Researcher: The target is bacterial carbon monoxide dehydrogenase.

Target sequence: MVRLKIEGSFVVDAPRETVWRYITDPEHVGPSLPGCEEIEVISPELYKATVKVGVGPIKAKFKLDVEITEERFPEFVETLTRGEEGGRASSVTAHNELRLTDLEDGSTEVSYLSDVNIVGRLGKFGLGVMKKIANKLGKQFAATLTERIKAAEGVES

Starting binder: GEEEERRLEERVQNVTREELREFLSQNNLGDLPEEDFEELFSFLRNEFSVDDFFELFLLFLAQMPRNPFAAIAAVRFLIGLVEYFSQ

Computed backbone of the complex, before any changes:
Amino acid sequence: MVRLKIEGSFVVDAPRETVWRYITDPEHVGPSLPGCEEIEVISPELYKATVKVGVGPIKAKFKLDVEITEERFPEFVETLTRGEEGGRASSVTAHNELRLTDLEDGSTEVSYLSDVNIVGRLGKFGLGVMKKIANKLGKQFAATLTERIKAAEGVES
Amino acid sequence: GEEEERRLEERVQNVTREELREFLSQNNLGDLPEEDFEELFSFLRNEFSVDDFFELFLLFLAQMPRNPFAAIAAVRFLIGLVEYFSQ
Repeated sequence: MVRLKIEGSFVVDAPRETVWRYITDPEHVGPSLPGCEEIEVISPELYKATVKVGVGPIKAKFKLDVEITEERFPEFVETLTRGEEGGRASSVTAHNELRLTDLEDGSTEVSYLSDVNIVGRLGKFGLGVMKKIANKLGKQFAATLTERIKAAEGVES
Repeated sequence: GEEEERRLEERVQNVTREELREFLSQNNLGDLPEEDFEELFSFLRNEFSVDDFFELFLLFLAQMPRNPFAAIAAVRFLIGLVEYFSQ
């Protein structure tokens, strides 16, 4: 078992309540996840997701359980996520935190922290650069979200 | 399959710098700092395996929904990598 701490932040040019709605709503997040075939909402605090991947020689089925363990709209949410892929006997548990902070210019800082325990043969090589790539692409995605919010809300000032 | 997976691993491990720059450009990473490019190149050529794909995929999925931007982007990047080298 390997324990990892992953953290970062993004800035979105929108108020906290708007940002919260776009990033925490399963209707916005689920369809954006590649290979997501099913999200089963058991309760407001408990979701199950199945993600299937079929690309080249890779065929995999990932199962995730997401429990919301604390939620304080519009500033903080905490989850416990359990995931597995049966073919390779890999499993993960992650304690995830998301915090939204108002900035003086009216934008929102989105801060995340993940404390991850993974069972498998995850080498330390490549993880560092993959985290950098994910962060870089995530910032590009956050900028796109800002544009989507402005278009959908129709208000700039 | 086991044989197709080995073929993918060999194909990735034989990546050229030109191929990697092309792939990165197609994924909005054309401006990746040279140090990070070389780190990724070295990982792909020397250490990439299908097990790494599965574990990295699971690692980033587990950060959903509370890191949706980076997690979705990482998952898409991993899928794109396999697509590029499986064609």

Modeller: Every structure and binding outcome here comes from computation rather than experiment.

Researcher: The first trial pairs L61V with R76F. Binder L61 touches target L33, V51, F62 and L64, while binder R76 meets target P34 and hydrogen-bonds to the S32 backbone. What happens?

Modeller: Predicted binding is weaker, so the starting design remains the template. Valine reaches only target L64, and phenylalanine keeps P34 but loses the hydrogen bond. Either loss could be responsible.

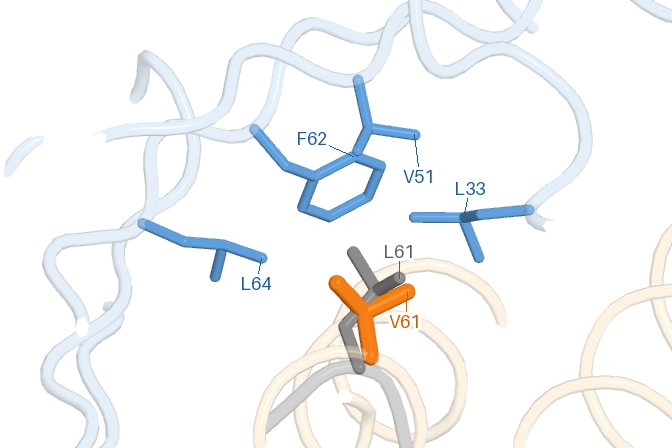
L61V beside target L33, V51, F62 and L64, with the old side chain gray, the new one orange and target residues blue. Each close-up shows one of several predicted models, with close polar atoms joined by dashes; some don't hold up in repeat predictions, and the text doesn't count them.

Researcher: What about R66V? This binder loop arginine lies against target V77, T79, N96 and L98.

Modeller: The variant is predicted to bind more tightly and becomes the template. Valine contacts target N96, E97, L98 and Y112. A compact, uncharged side chain probably suits this partly hydrophobic strand surface better.

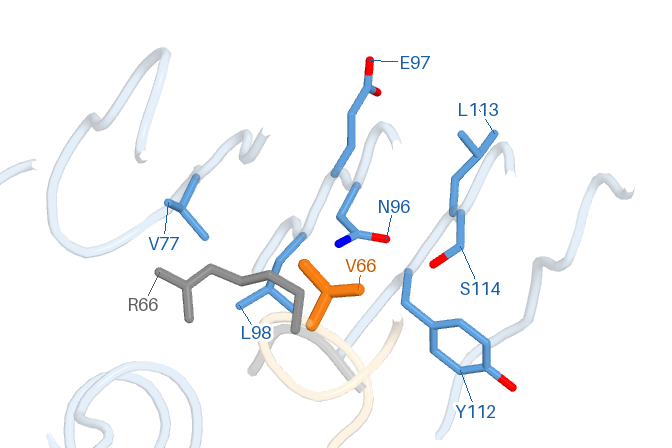
R66V with target V77, N96, E97, L98 and Y112.

Researcher: Next come A70V and I79V in binder helix 5. The alanine touches target A134, the isoleucine P34, V53 and V55.

Modeller: The pair is computed to be unfavorable. Binder V70 still meets target A134, but binder V79 retains only target V55. Lost hydrophobic coverage may matter, as may added bulk at position 70.

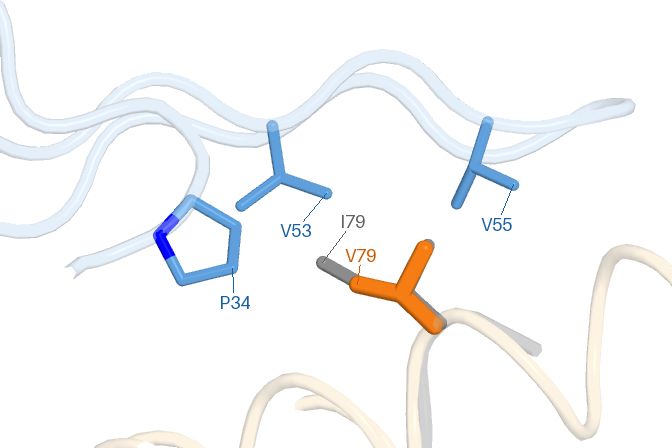
I79V with target P34, V53 and V55.

Researcher: And E55D, in helix 4? The glutamate contacts target I118 and G120 through L122, hydrogen-bonding to the R121 and L122 backbone.

Modeller: Predicted binding is about the same, so the template stays. The shorter aspartate preserves those backbone bonds and adds a hydrogen bond to target S90, suggesting that either acid fits.

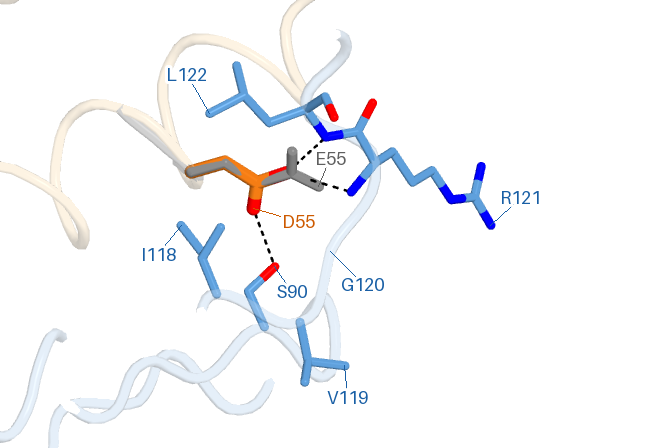
E55D with target S90, I118, G120, R121 and L122.

Researcher: How does F54L fare? That helix 4 ring touches target I58, A60, F62, E85 and R88.

Modeller: It makes little difference to predicted binding and is not kept. Leucine contacts only target R88, so the ring's broad reach appears dispensable.

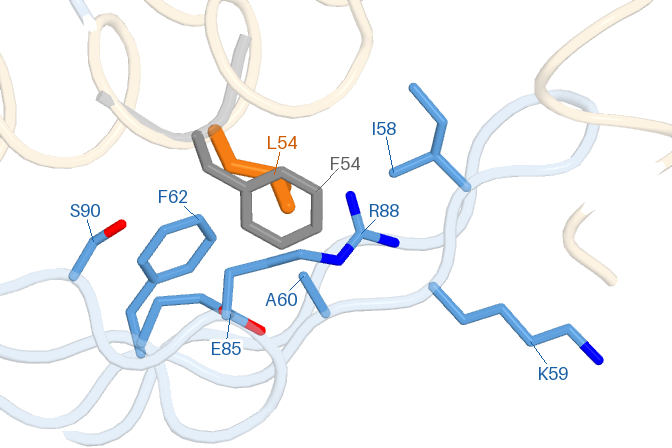
F54L with target I58, A60, F62, E85 and R88.

Researcher: L32I changes a binder loop residue that only grazes target I133.

Modeller: Computed binding hardly moves, and the template stands. Isoleucine rests against target K136, perhaps exchanging one peripheral contact for another.

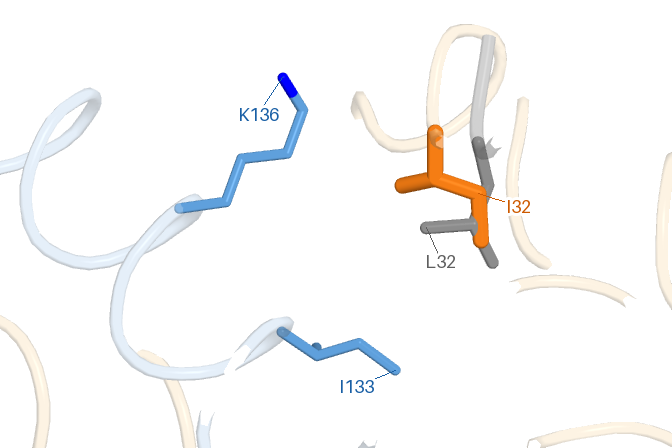
L32I with target I133 and K136.

Researcher: What does V82F do? This helix 5 valine sits against target V55 and I58.

Modeller: The design is predicted to bind more weakly. Phenylalanine keeps both partners, but contacts shift elsewhere, with binder F53 losing target I58. The larger ring may disturb neighboring packing.

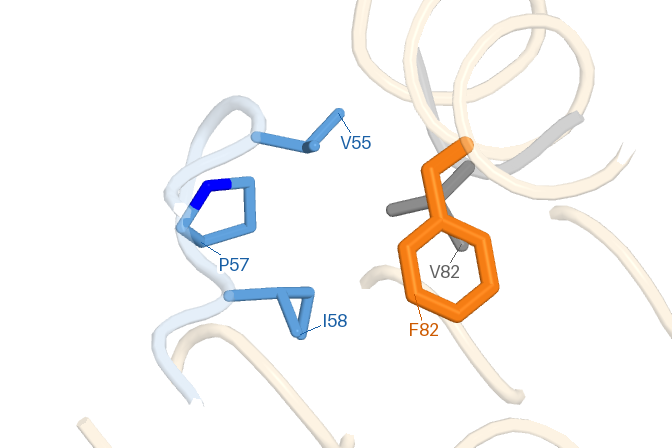
V82F with target V55, P57 and I58.

Researcher: L29V shortens a binder loop leucine touching target I133, K136 and L137.

Modeller: Predicted binding is essentially unchanged, so leucine stays. Valine loses target I133, but binder L32 picks it up, which may compensate.

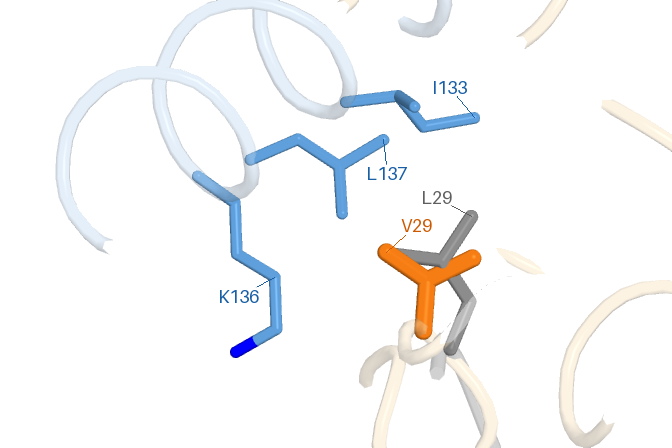
L29V with target I133, K136 and L137.

Researcher: How about F53Y with I72K? In helix 4 the phenylalanine meets target I58; in helix 5 the isoleucine meets target S32, L33 and F141.

Modeller: Together they weaken predicted binding. Tyrosine keeps target I58, while lysine touches target S32 and P34 and lies near R148. Repulsion between positive charges and lost hydrophobic contact are plausible causes, though neither swap is isolated.

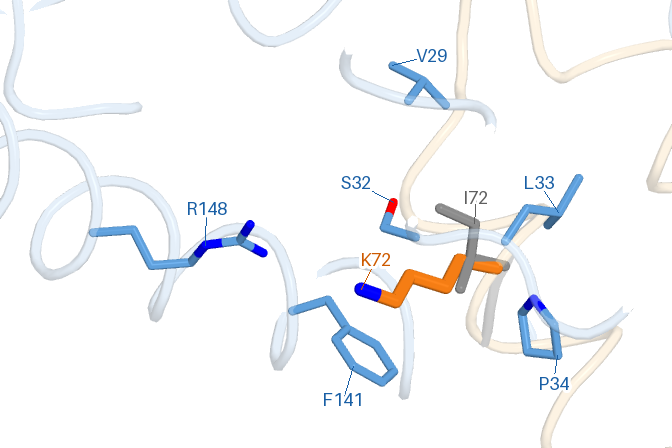
I72K with target S32, L33, P34, F141 and R148.

Researcher: Next are D51W and V66Y. Binder D51, in helix 4, forms salt bridges with target R88 and R121; binder V66 touches target N96, E97, L98 and Y112.

Modeller: Predicted binding is far weaker. Tryptophan lies against both arginines without balancing their charge, and tyrosine shifts to target I68, V77, T79 and L98. Lost salt bridges and renewed bulk in the loop could both contribute.

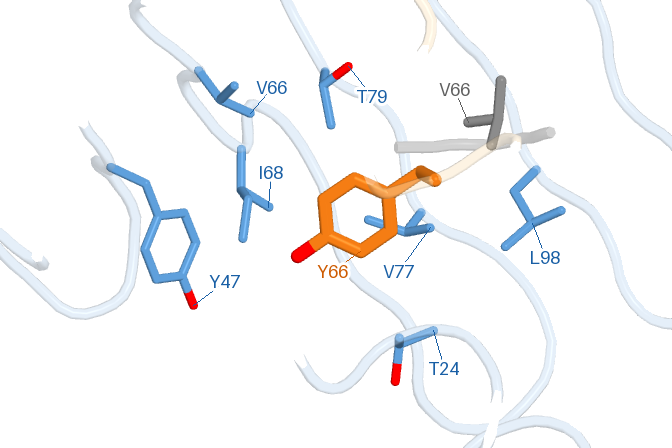
Binder V66Y with target I68, V77, T79 and L98.

Researcher: And L8I, where binder helix 1 meets target P57?

Modeller: That swap is computed to be unfavorable. Isoleucine still touches target P57, as binder E4 now does too. The contacts do not explain the result.

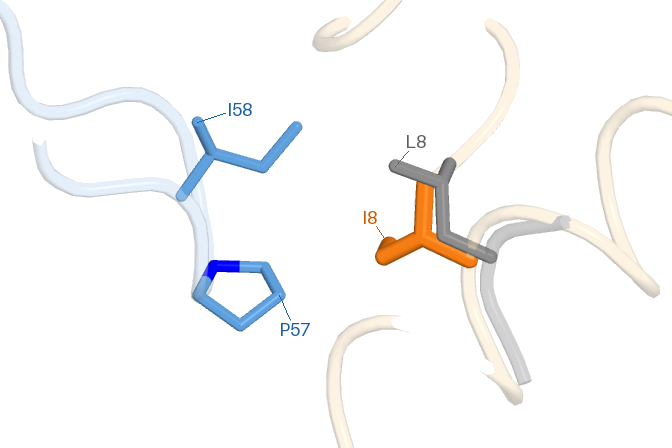
L8I with target P57 and I58.

Researcher: Consider L29F with A62G. The leucine touches target I133, K136 and L137. The helix 4 alanine touches target V92, and its backbone hydrogen-bonds to target N96.

Modeller: This variant is predicted to bind much more weakly. Phenylalanine loses target I133, and glycine loses V92 while keeping the hydrogen bond. L29V also gives up I133, with apparent compensation, so ring bulk or glycine loosening the helix may matter more.

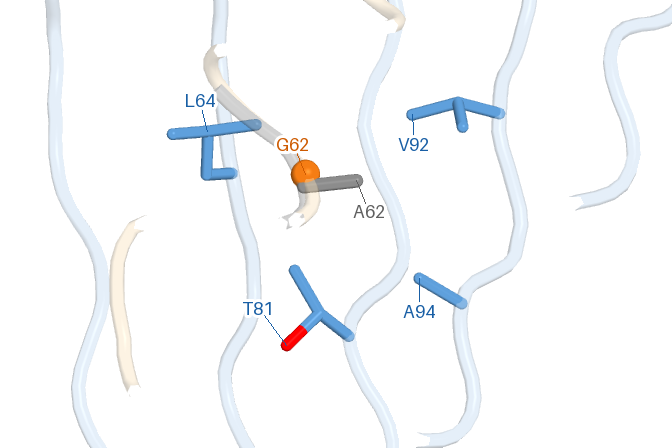
A62G with target L64, T81, V92 and A94.

Researcher: A73L enlarges a helix 5 residue facing target L137. What follows?

Modeller: Weaker predicted binding. Leucine retains that contact, but binder L29 loses target I133, and binder F69 loses target F10 and G138. The extra volume may displace its neighbors.

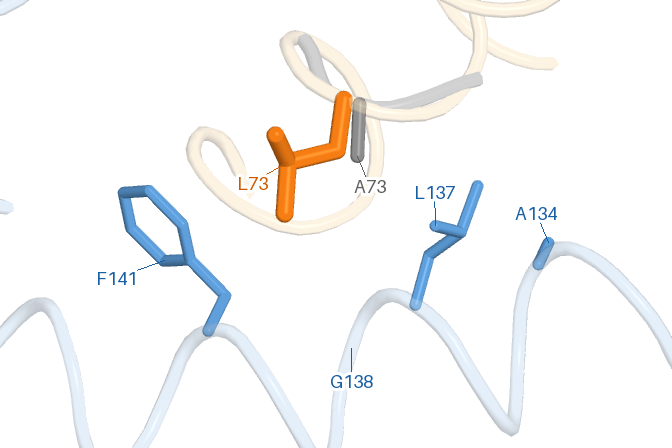
A73L with target A134, L137, G138 and F141.

Researcher: Now F54I accompanies E55D. The phenylalanine touches target I58, A60, F62, E85 and R88; the glutamate hydrogen-bonds to the backbone of target R121 and L122.

Modeller: Predicted binding is stronger, and both swaps join R66V in the template. Isoleucine keeps target F62, E85 and R88, while aspartate again adds a hydrogen bond to S90. Since E55D alone changes little, the gain probably reflects isoleucine's shape or the combination.

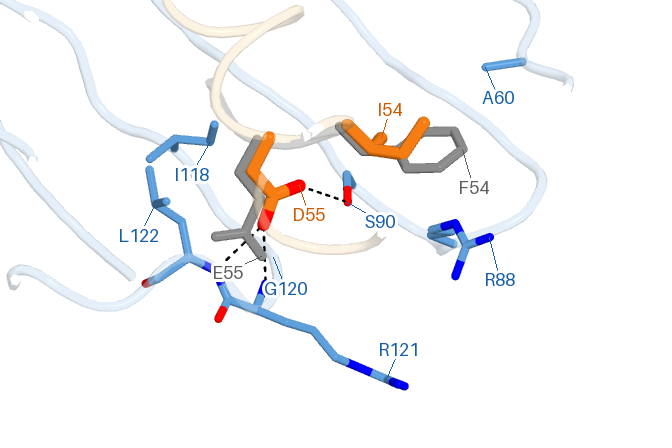
F54I and E55D with target A60, R88, S90, R121 and L122.

Researcher: What of N27W, in helix 2? The asparagine just brushes target L137.

Modeller: Computed binding stays about level, so the swap is not carried forward. Tryptophan settles against target L137, but losses elsewhere, including binder N28's backbone hydrogen bond to target Q140, may offset that.

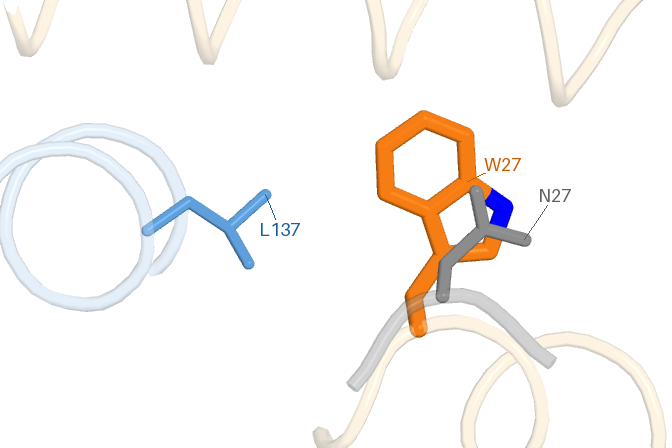
N27W with target L137.

Researcher: D52T and F53N are neighbors in helix 4. The aspartate touches target L122, the phenylalanine target V53 and I58.

Modeller: The pair is computed to be favorable and enters the template. Threonine contacts target R121 and L122, while asparagine keeps only I58. An uncharged side chain may sit better beside target L122, but neither swap can be credited alone.

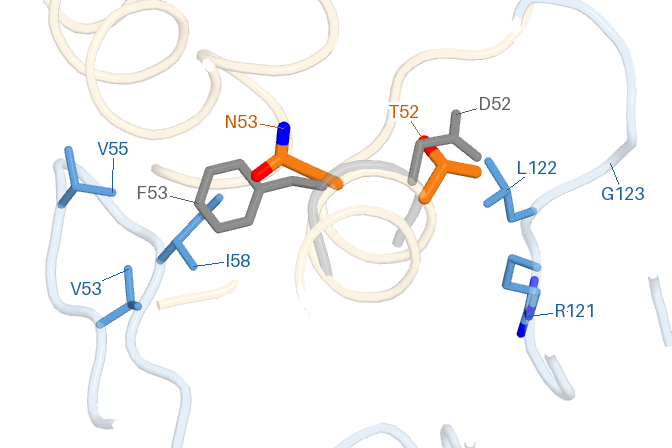
D52T and F53N with target V53, I58, R121 and L122.

Researcher: And L56K with F77I? The helix 4 leucine meets target L122 and M130; the helix 5 phenylalanine meets target I133 and L137.

Modeller: Predicted binding weakens sharply. Lysine still touches target L122 and hydrogen-bonds to its backbone, but loses M130. Isoleucine contacts target M130, I133 and L137. Placing a charge among hydrophobic residues is a likely cost, although F77I may contribute.

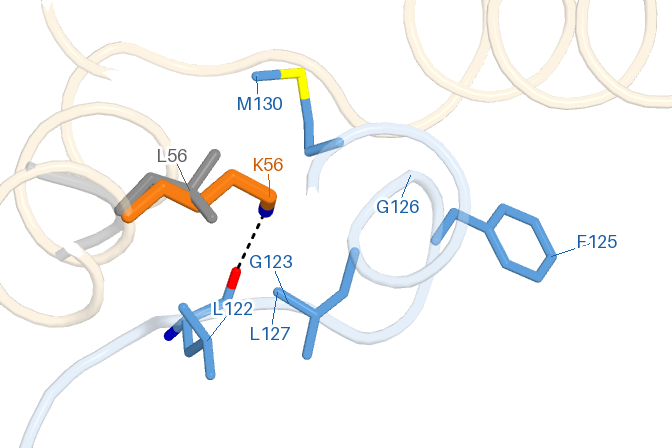
L56K with target L122, F125, L127 and M130.

Researcher: F69P replaces a ring near the start of helix 5 that touches target F10, I23, G138, F141, A142 and L145.

Modeller: Predicted binding is similar, and the template keeps phenylalanine. Proline loses target I23 and L145 but holds the rest. Helices often accept proline in their first turn, which may explain the tolerance.

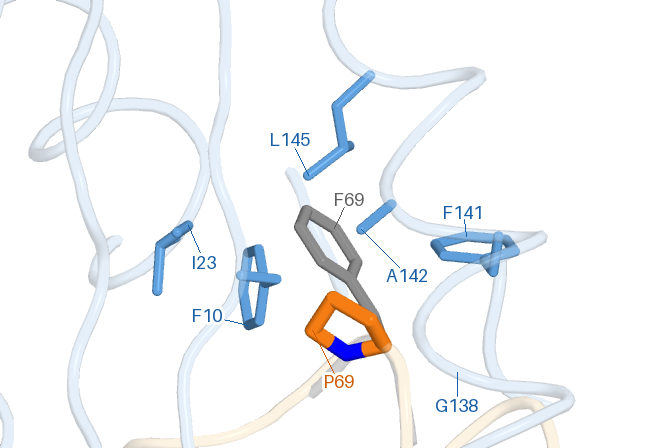
F69P with target F10, I23, G138, F141, A142 and L145.

Researcher: Which design is best overall?

Modeller: The one carrying D52T, F53N, F54I, E55D and R66V, which is predicted to bind far more tightly than the start, with a confidently modelled interface.

Final binder: GEEEERRLEERVQNVTREELREFLSQNNLGDLPEEDFEELFSFLRNEFSVDTNIDLFLLFLAQMPVNPFAAIAAVRFLIGLVEYFSQ

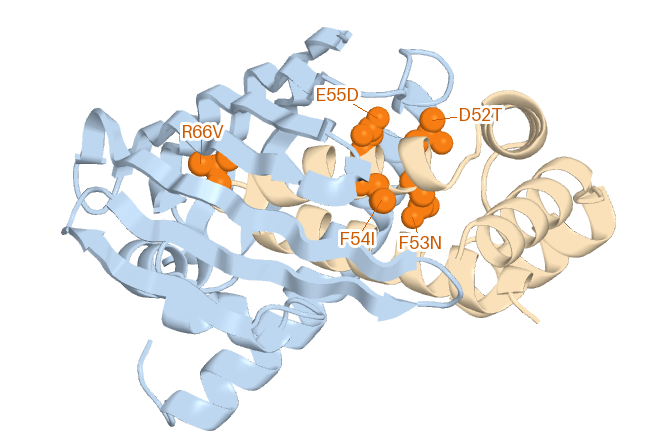
The final complex, with the target pale blue, the binder pale orange and side chains that differ from the start as orange spheres.

Researcher: What does this target want from a binder?

Modeller: The predictions favor a largely hydrophobic interface carried by binder helices 4 and 5, with a compact valine at position 66 between them. Binder L56, L61, I72, F77 and I79 appear worth keeping, though that evidence comes from paired swaps. Small side chains suit binder positions 73 and 82.

They also favor specific polar partners: binder D51 beside target R88 and R121, an acid at binder position 55 against the backbone of target R121 and L122, and binder R76 at the backbone of target S32. In the binder, I54 with D55 and T52 with N53 are favorable pairs, so positions 53 and 54 need no aromatic ring, and position 69 also tolerates losing one.

The predictions discourage extra bulk at binder positions 73 and 82 and isoleucine at 8. Less certainly, they argue against lysine at 56 or 72, glycine at 62, and large rings at 29, 51 or 66.